# A nanobody against a cyanobacterial DUF4351 protein

A glutamate on a helix is the landmark of this binding site, and several side chains of the starting nanobody converge on it. The target is a DUF4351 domain-containing protein from Cyanophyceae, possibly a single domain of it. All structures and effects here come from structure prediction, not measurement, and real binding may differ.

Target sequence: MEFATSRQQRGHEEGMQQALEKKIDFLSKFSRIVGFQQGLETGLEKGFHQGLQEGLQKSKQEDIIRILEVRFETISLELRELVGNIDELEVLEILLVQAVKTPSKEKFASVANGIT

Starting nanobody: QVQLVESGGGLVQAGGTLKLSCAASGSTSGIILMAWYRQAPGKQRELVASITRQGITKYADSVKGRFTISKDNAENTLYLRMNSLKPEDTAVYYCKALARFRGERDPYWGQGTQVTVSS

Co-folded model of the target and the binder:
Amino acid sequence: MEFATSRQQRGHEEGMQQALEKKIDFLSKFSRIVGFQQGLETGLEKGFHQGLQEGLQKSKQEDIIRILEVRFETISLELRELVGNIDELEVLEILLVQAVKTPSKEKFASVANGIT
Amino acid sequence: QVQLVESGGGLVQAGGTLKLSCAASGSTSGIILMAWYRQAPGKQRELVASITRQGITKYADSVKGRFTISKDNAENTLYLRMNSLKPEDTAVYYCKALARFRGERDPYWGQGTQVTVSS
């Protein structure tokens, strides 16, 4: 059994401390990388879902206006703003059908005002 | 404010029928549209059917011909009659009201009622 001198003992302890510090630093970096990746994945999922919903809302608004323009040529600014301020999908789905079915843009506006 | 309470959920065999109810209370005169939504485990909440104050209805394609939305204005109650139920109809069903107060439209939700369809 060999005993280390006081200098050798201190060198061994410093080496073990440095190895521990390297391990802790690695685990810290790994945790930051995992945390960043998890945060990025969560943000991308939320952003995609929200963007898809907003895109669907805008697409339905544009479709309603396009249908009305095809059928009735001109759309007042007031009617455009009315449709553009509707973001409830259940309302937009009803109005899409009504844009096809109503006999006039005035009748469409009456229906839209009755449910907004 | 509007409060919504669903009832009528339960366990039913495939091919069966259920009738859901949603009692609305509070400031119900502002309600302009009511709807049923559902959420299956692991899925996003989806619109099942809606009805306007004037009685205009809309259904999801997956339930057309099987489900009927209706309302009783005197009782402030929304109904969903579900016929020919399938296991894929299994979900928590939520009542929604869209109400107009002081020029703003606000959504109100019930707590949901469980519907389970066994094969």

Numbering is sequential along each chain and follows no antibody scheme. The landmark is target E90. It forms a salt bridge with binder K96 and a hydrogen bond with binder Y37, and binder L33 and L47 lie against it. Nearby are target E88, in a loop, and the target's C-terminal residues G114, I115 and T116. Every edit is in the binder, and each mutant is compared with the baseline, the best design up to that point.

## Around target E90 and E93

The first mutant combines R to H at position 53, K to H at position 58 and K to V at position 96. In CDR2, R53 has no steady partner and K58 rests against target E93 and V97, while K96 in CDR3 bridges to target E90. The combination is predicted to weaken binding greatly. No reliable placement emerges. Losing the charge partner of E90 is a plausible cause, though the edits cannot be separated.

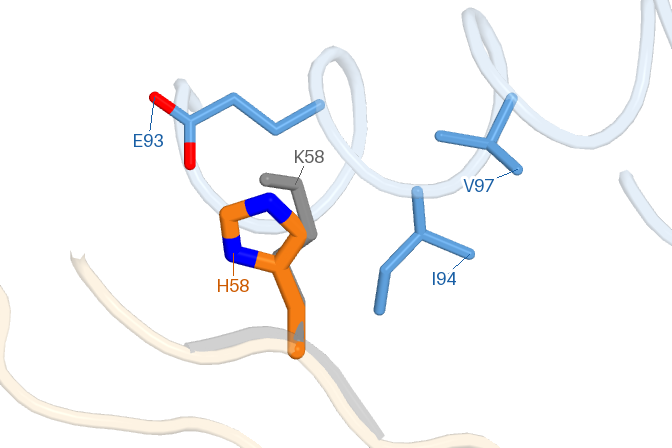
K to H at position 58, overlaid on the baseline pose near target E93, I94 and V97, with the old side chain gray, the new one orange and target residues blue. These views use one predicted model apiece and draw its polar contacts as dashes; the discussion ignores those that don't recur across predictions.

Next is T to W at position 52, where the CDR2 threonine touches target I115. This mutant underperforms in silico. Its pose is uncertain, and the likely explanation is that an indole is too large for the space a threonine fills.

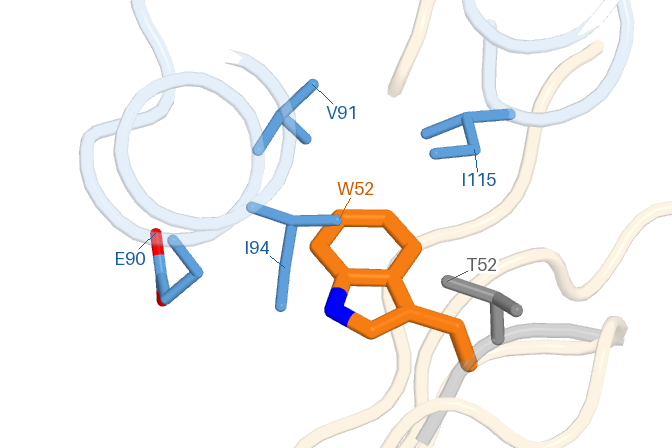
T to W at position 52, with target V91, I94 and I115.

Two leucines change together: L to Y at position 33 in CDR1, and L to W at position 98 in CDR3. They contact target E90 and E88, respectively. The pair is predicted to be strongly deleterious, and the complex cannot be modelled with confidence. Either ring could crowd the glutamates and hold the surfaces apart.

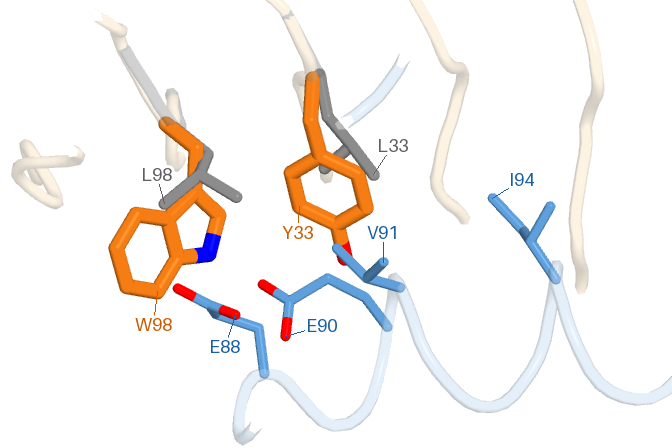
L to W at position 98 and L to Y at position 33, overlaid on the baseline pose beside target E88 and E90.

Another mutant carries I to S at position 32, K to R at position 96 and R to K at position 100. I32 and R100 both touch target T116, R100 also hydrogen-bonds to its backbone, and K96 pairs with target E90. Binding is predicted to weaken. There is no dependable pose to inspect, but both positive charges survive, so side-chain shape or the smaller residue at 32 may be responsible.

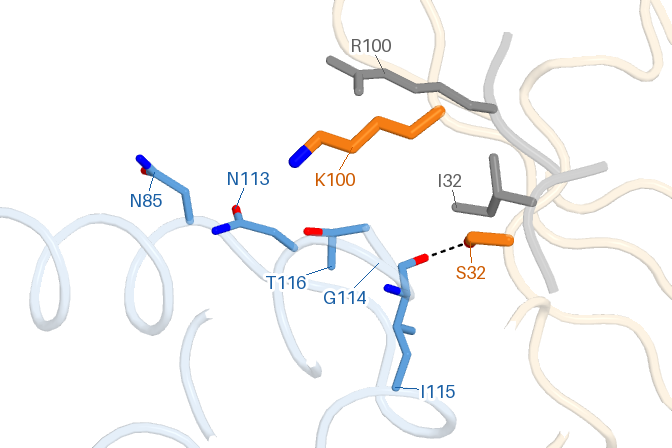
R to K at position 100 and I to S at position 32, near target G114, I115 and T116.

The edit K to F at position 58 replaces the lysine lying against target E93 and V97. It is predicted to strengthen binding greatly, and the mutant becomes the baseline. F58 keeps only the E93 contact, but binder L33 now reaches target V91, and binder A35 and Y37 settle against target E90. The lysine made no salt bridge with E93, so little charge pairing is sacrificed. A rigid ring over the glutamate's carbon chain may seat the whole face more snugly.

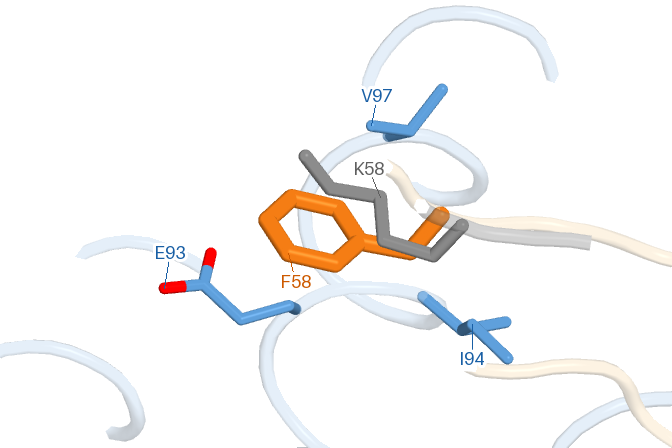
K to F at position 58, with target E93, I94 and V97.

## The target's C-terminus and neighboring loop

Now I to M at position 32 accompanies R to Y at position 105. In this baseline, I32 touches target I115 and T116. R105, in CDR3, forms a salt bridge with target E88, hydrogen-bonds to the backbone of target N85 and contacts T116. The mutant underperforms badly in silico, without a trustworthy pose. Tyrosine cannot supply the salt bridge, which makes position 105 the likelier culprit.

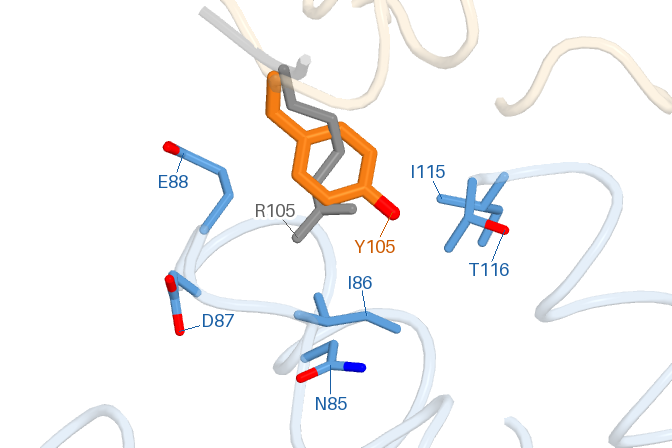
R to Y at position 105, with target N85, E88 and T116.

The next pairing is I to R at position 32 and R to K at position 100. I32 lies against target I115 and T116, and R100 hydrogen-bonds to the T116 backbone. Together the edits are predicted to be beneficial, and both are carried forward. R32 adds a hydrogen bond to the backbone of target G114 while still touching I115, K100 preserves the T116 contacts, and binder L33 gains I115. Long, positive side chains plausibly suit the exposed carbonyls at the end of a helix, although neither edit is tested alone.

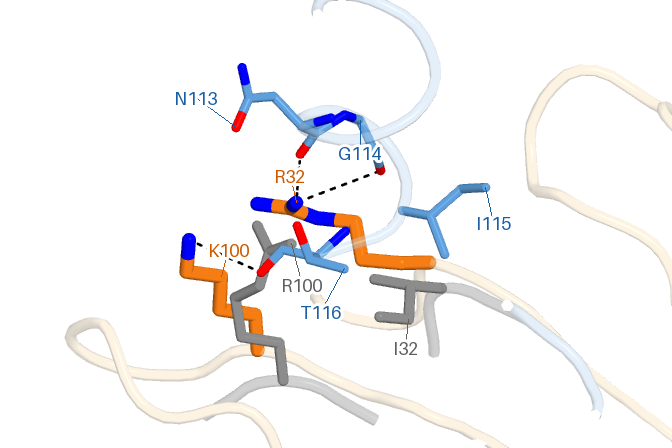
I to R at position 32 and R to K at position 100, with target G114, I115 and T116.

## The hydrophobic patch and its rim

One mutant brings together L to T at position 33, I to L at position 56 and E to R at position 104. L33 spans target E90, V91 and I115, I56 in CDR2 touches target Q98, and E104 has no lasting contact. A large loss of binding is predicted. T33 only grazes the leucine's three partners, L56 adds target I94, and R104 finds no partner. Binder R32 loses its bond to G114, and K100 its close fit against T116. Threonine is probably too short and polar to fill this central space.

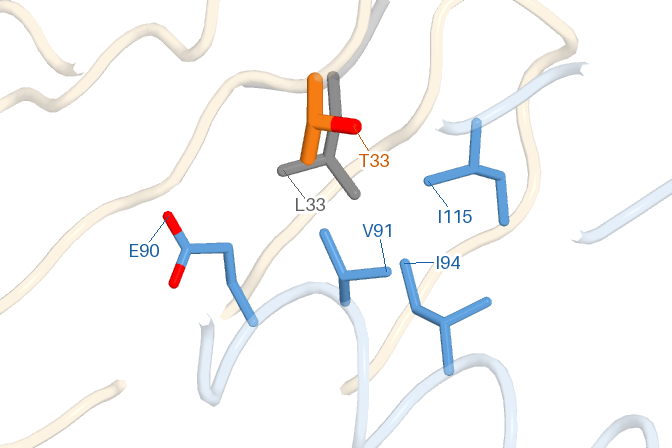
L to T at position 33, with target E90, V91 and I115.

Consider R to Y at position 32, T to R at position 52 and K to V at position 96. R32 bonds to target G114, T52 now touches target I94 as well as I115, and K96 pairs with target E90. In silico, this mutant underperforms by a wide margin. Its placement is unresolved, and each edit is suspect: two remove polar partners, and one pushes a long, charged side chain toward two isoleucines.

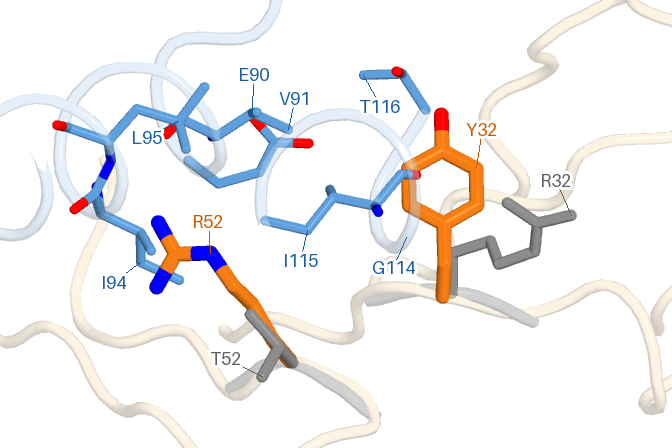
T to R at position 52 and R to Y at position 32, overlaid on the baseline pose near target I94, G114 and I115.

L to F at position 98 alters a leucine that contacts both target E88 and E90. This edit alone is predicted to be strongly deleterious. The model no longer settles on a binding mode. Both side chains are hydrophobic, so the trouble is probably shape, in line with the earlier mutant carrying tryptophan here.

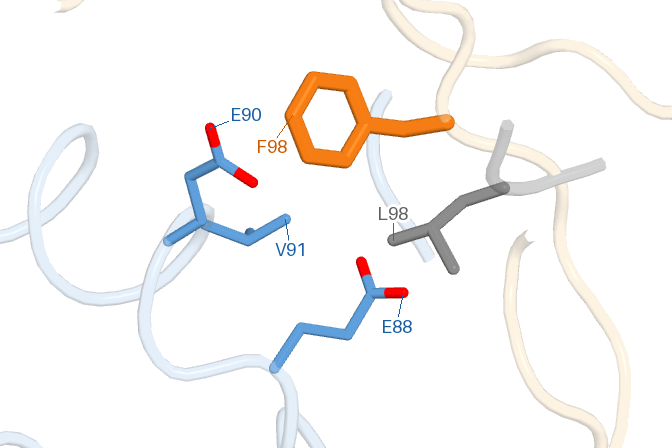
L to F at position 98, with target E88, E90 and V91.

The following mutant has R to Q at position 32, F to L at position 58 and R to F at position 105. The old residues engage target G114 and I115, target E93, and target N85, E88 and T116, respectively. Predicted binding weakens sharply, and no convincing pose remains. The E88 salt bridge is again impossible, but the loss of the ring at 58 or the charge at 32 could also contribute.

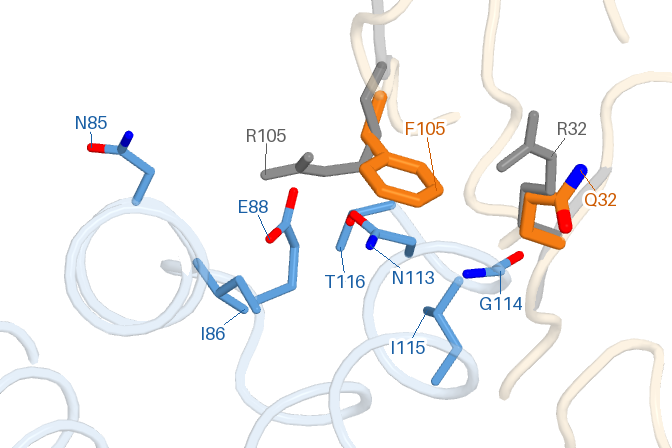
R to F at position 105 and R to Q at position 32, overlaid on the baseline pose near target N85, E88 and G114.

L to Y at position 33 returns, this time with K to R at position 100. L33 sits against target E90, V91 and I115, and K100 bonds to target T116. The result is predicted to be highly deleterious, with the pose left in doubt. Arginine served at position 100 in earlier baselines, so suspicion falls mainly on the bulky tyrosine.

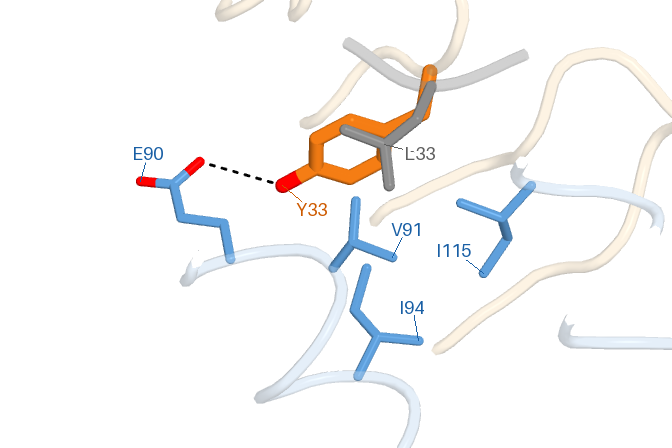
L to Y at position 33, with target E90, V91, I94 and I115.

Within CDR1, L to I at position 33 is paired with A to L at position 35. Both old residues touch target E90, and L33 also meets V91 and I115. The mutant underperforms heavily in silico. I33 merely brushes target I94, while L35 keeps the E90 contact. Binder R105 gains a salt bridge to target D87, but R32 loses its G114 bond and binder L47 leaves target L89 and E90. Altered branching at 33 or added bulk at 35 seems to shift the nanobody, and the extra salt bridge does not compensate.

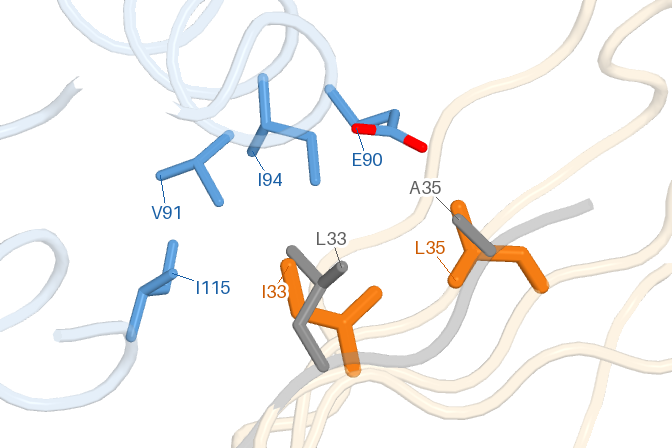
L to I at position 33 and A to L at position 35, with target E90, V91 and I94.

## CDR2 and target I94 and Q98

Here the edits are R to W at position 32, T to L at position 52 and I to D at position 56. R32 bonds to target G114, T52 contacts target I94 and I115, and I56 meets target Q98. They are predicted to weaken binding substantially. W32 spreads over target E88, V91 and I115 without the hydrogen bond, L52 keeps the threonine's partners, and D56 hardly reaches the target. Binder L33, L47 and R105 lose contact with I115, L89 and T116, respectively. Extra bulk may pry the interface open, and aspartate is probably ill suited to the nonpolar surface of I94.

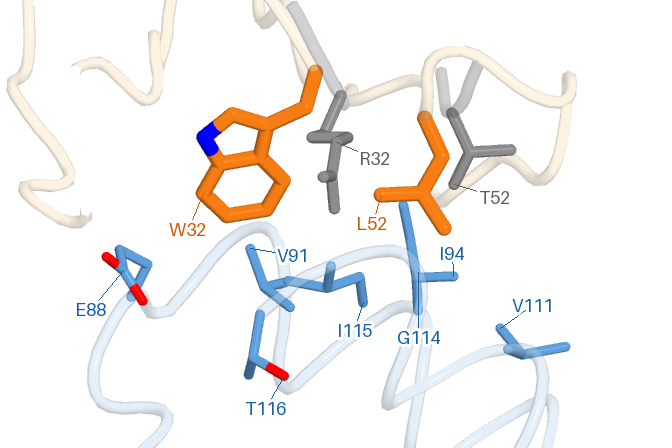
R to W at position 32 and T to L at position 52, with target V91, I94 and I115.

A further mutant joins T to P at position 52, K to F at position 96 and L to M at position 98. T52 touches target I94 and I115, K96 bridges to target E90, and L98 contacts E88 and E90. The predicted effect is severely deleterious, and no arrangement is credible. E90 again loses its charge partner, and proline may distort CDR2.

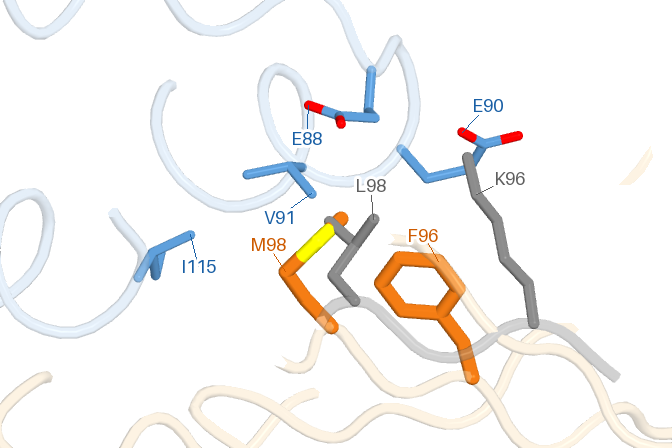
L to M at position 98 and K to F at position 96, with target E88 and E90.

Q to E at position 54 comes with I to L at position 56 and P to S at position 107. Of the old residues, only I56 steadily touches the target in this baseline, at Q98. The mutant outperforms in silico and becomes the baseline. L56 reaches target I94 as well as Q98, while E54 and S107 make no steady contact. Leucine may fit better, but it also appeared in a mutant that fared much worse, and indirect effects of the other two edits cannot be excluded.

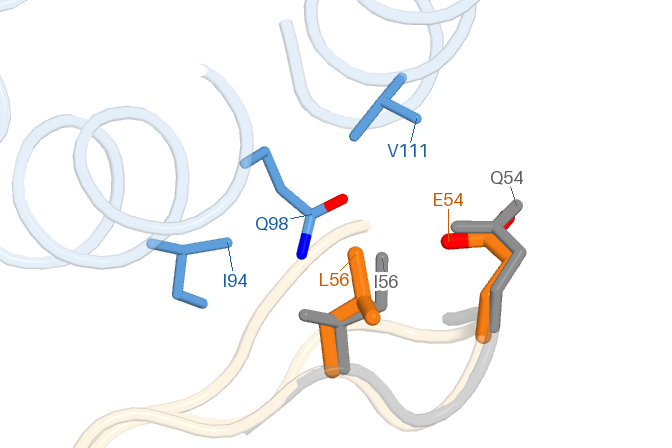
I to L at position 56 and Q to E at position 54, with target I94, Q98 and V111.

## What this target wants

That mutant is the best overall. It differs from the start by R32, E54, L56, F58, K100 and S107, has a confidently modelled interface, and is predicted to bind far more strongly.

Final nanobody: QVQLVESGGGLVQAGGTLKLSCAASGSTSGIRLMAWYRQAPGKQRELVASITREGLTFYADSVKGRFTISKDNAENTLYLRMNSLKPEDTAVYYCKALAKFRGERDSYWGQGTQVTVSS

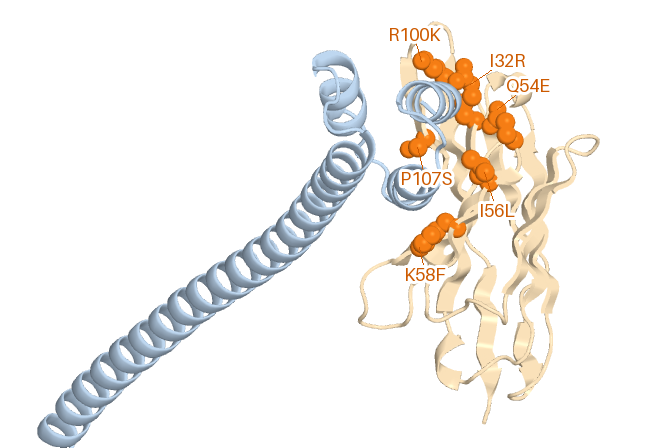
The final complex, with the target pale blue, the binder pale orange and side chains that differ from the start as orange spheres.

The predictions favor positive side chains facing the acidic residues and chain end: binder K96 at target E90, R105 at E88 and N85, R32 at the G114 backbone, and K100 at T116. Most of this evidence comes from combined edits. Binder Y37 and S50 also hydrogen-bond to E90, and Q44 to target H49, but these positions are never varied.

Between these anchors, the predictions favor closely fitting side chains: leucine at binder positions 33 and 98, alanine at 35, and threonine at 52 against target I94 and I115. Toward the edge, they favor phenylalanine at 58 over target E93, the one gain traced to a single edit, and more tentatively leucine at 56. They argue against removing the salt bridges, shortening or rebranching L33, and placing aromatic rings at 33, 52 or 98.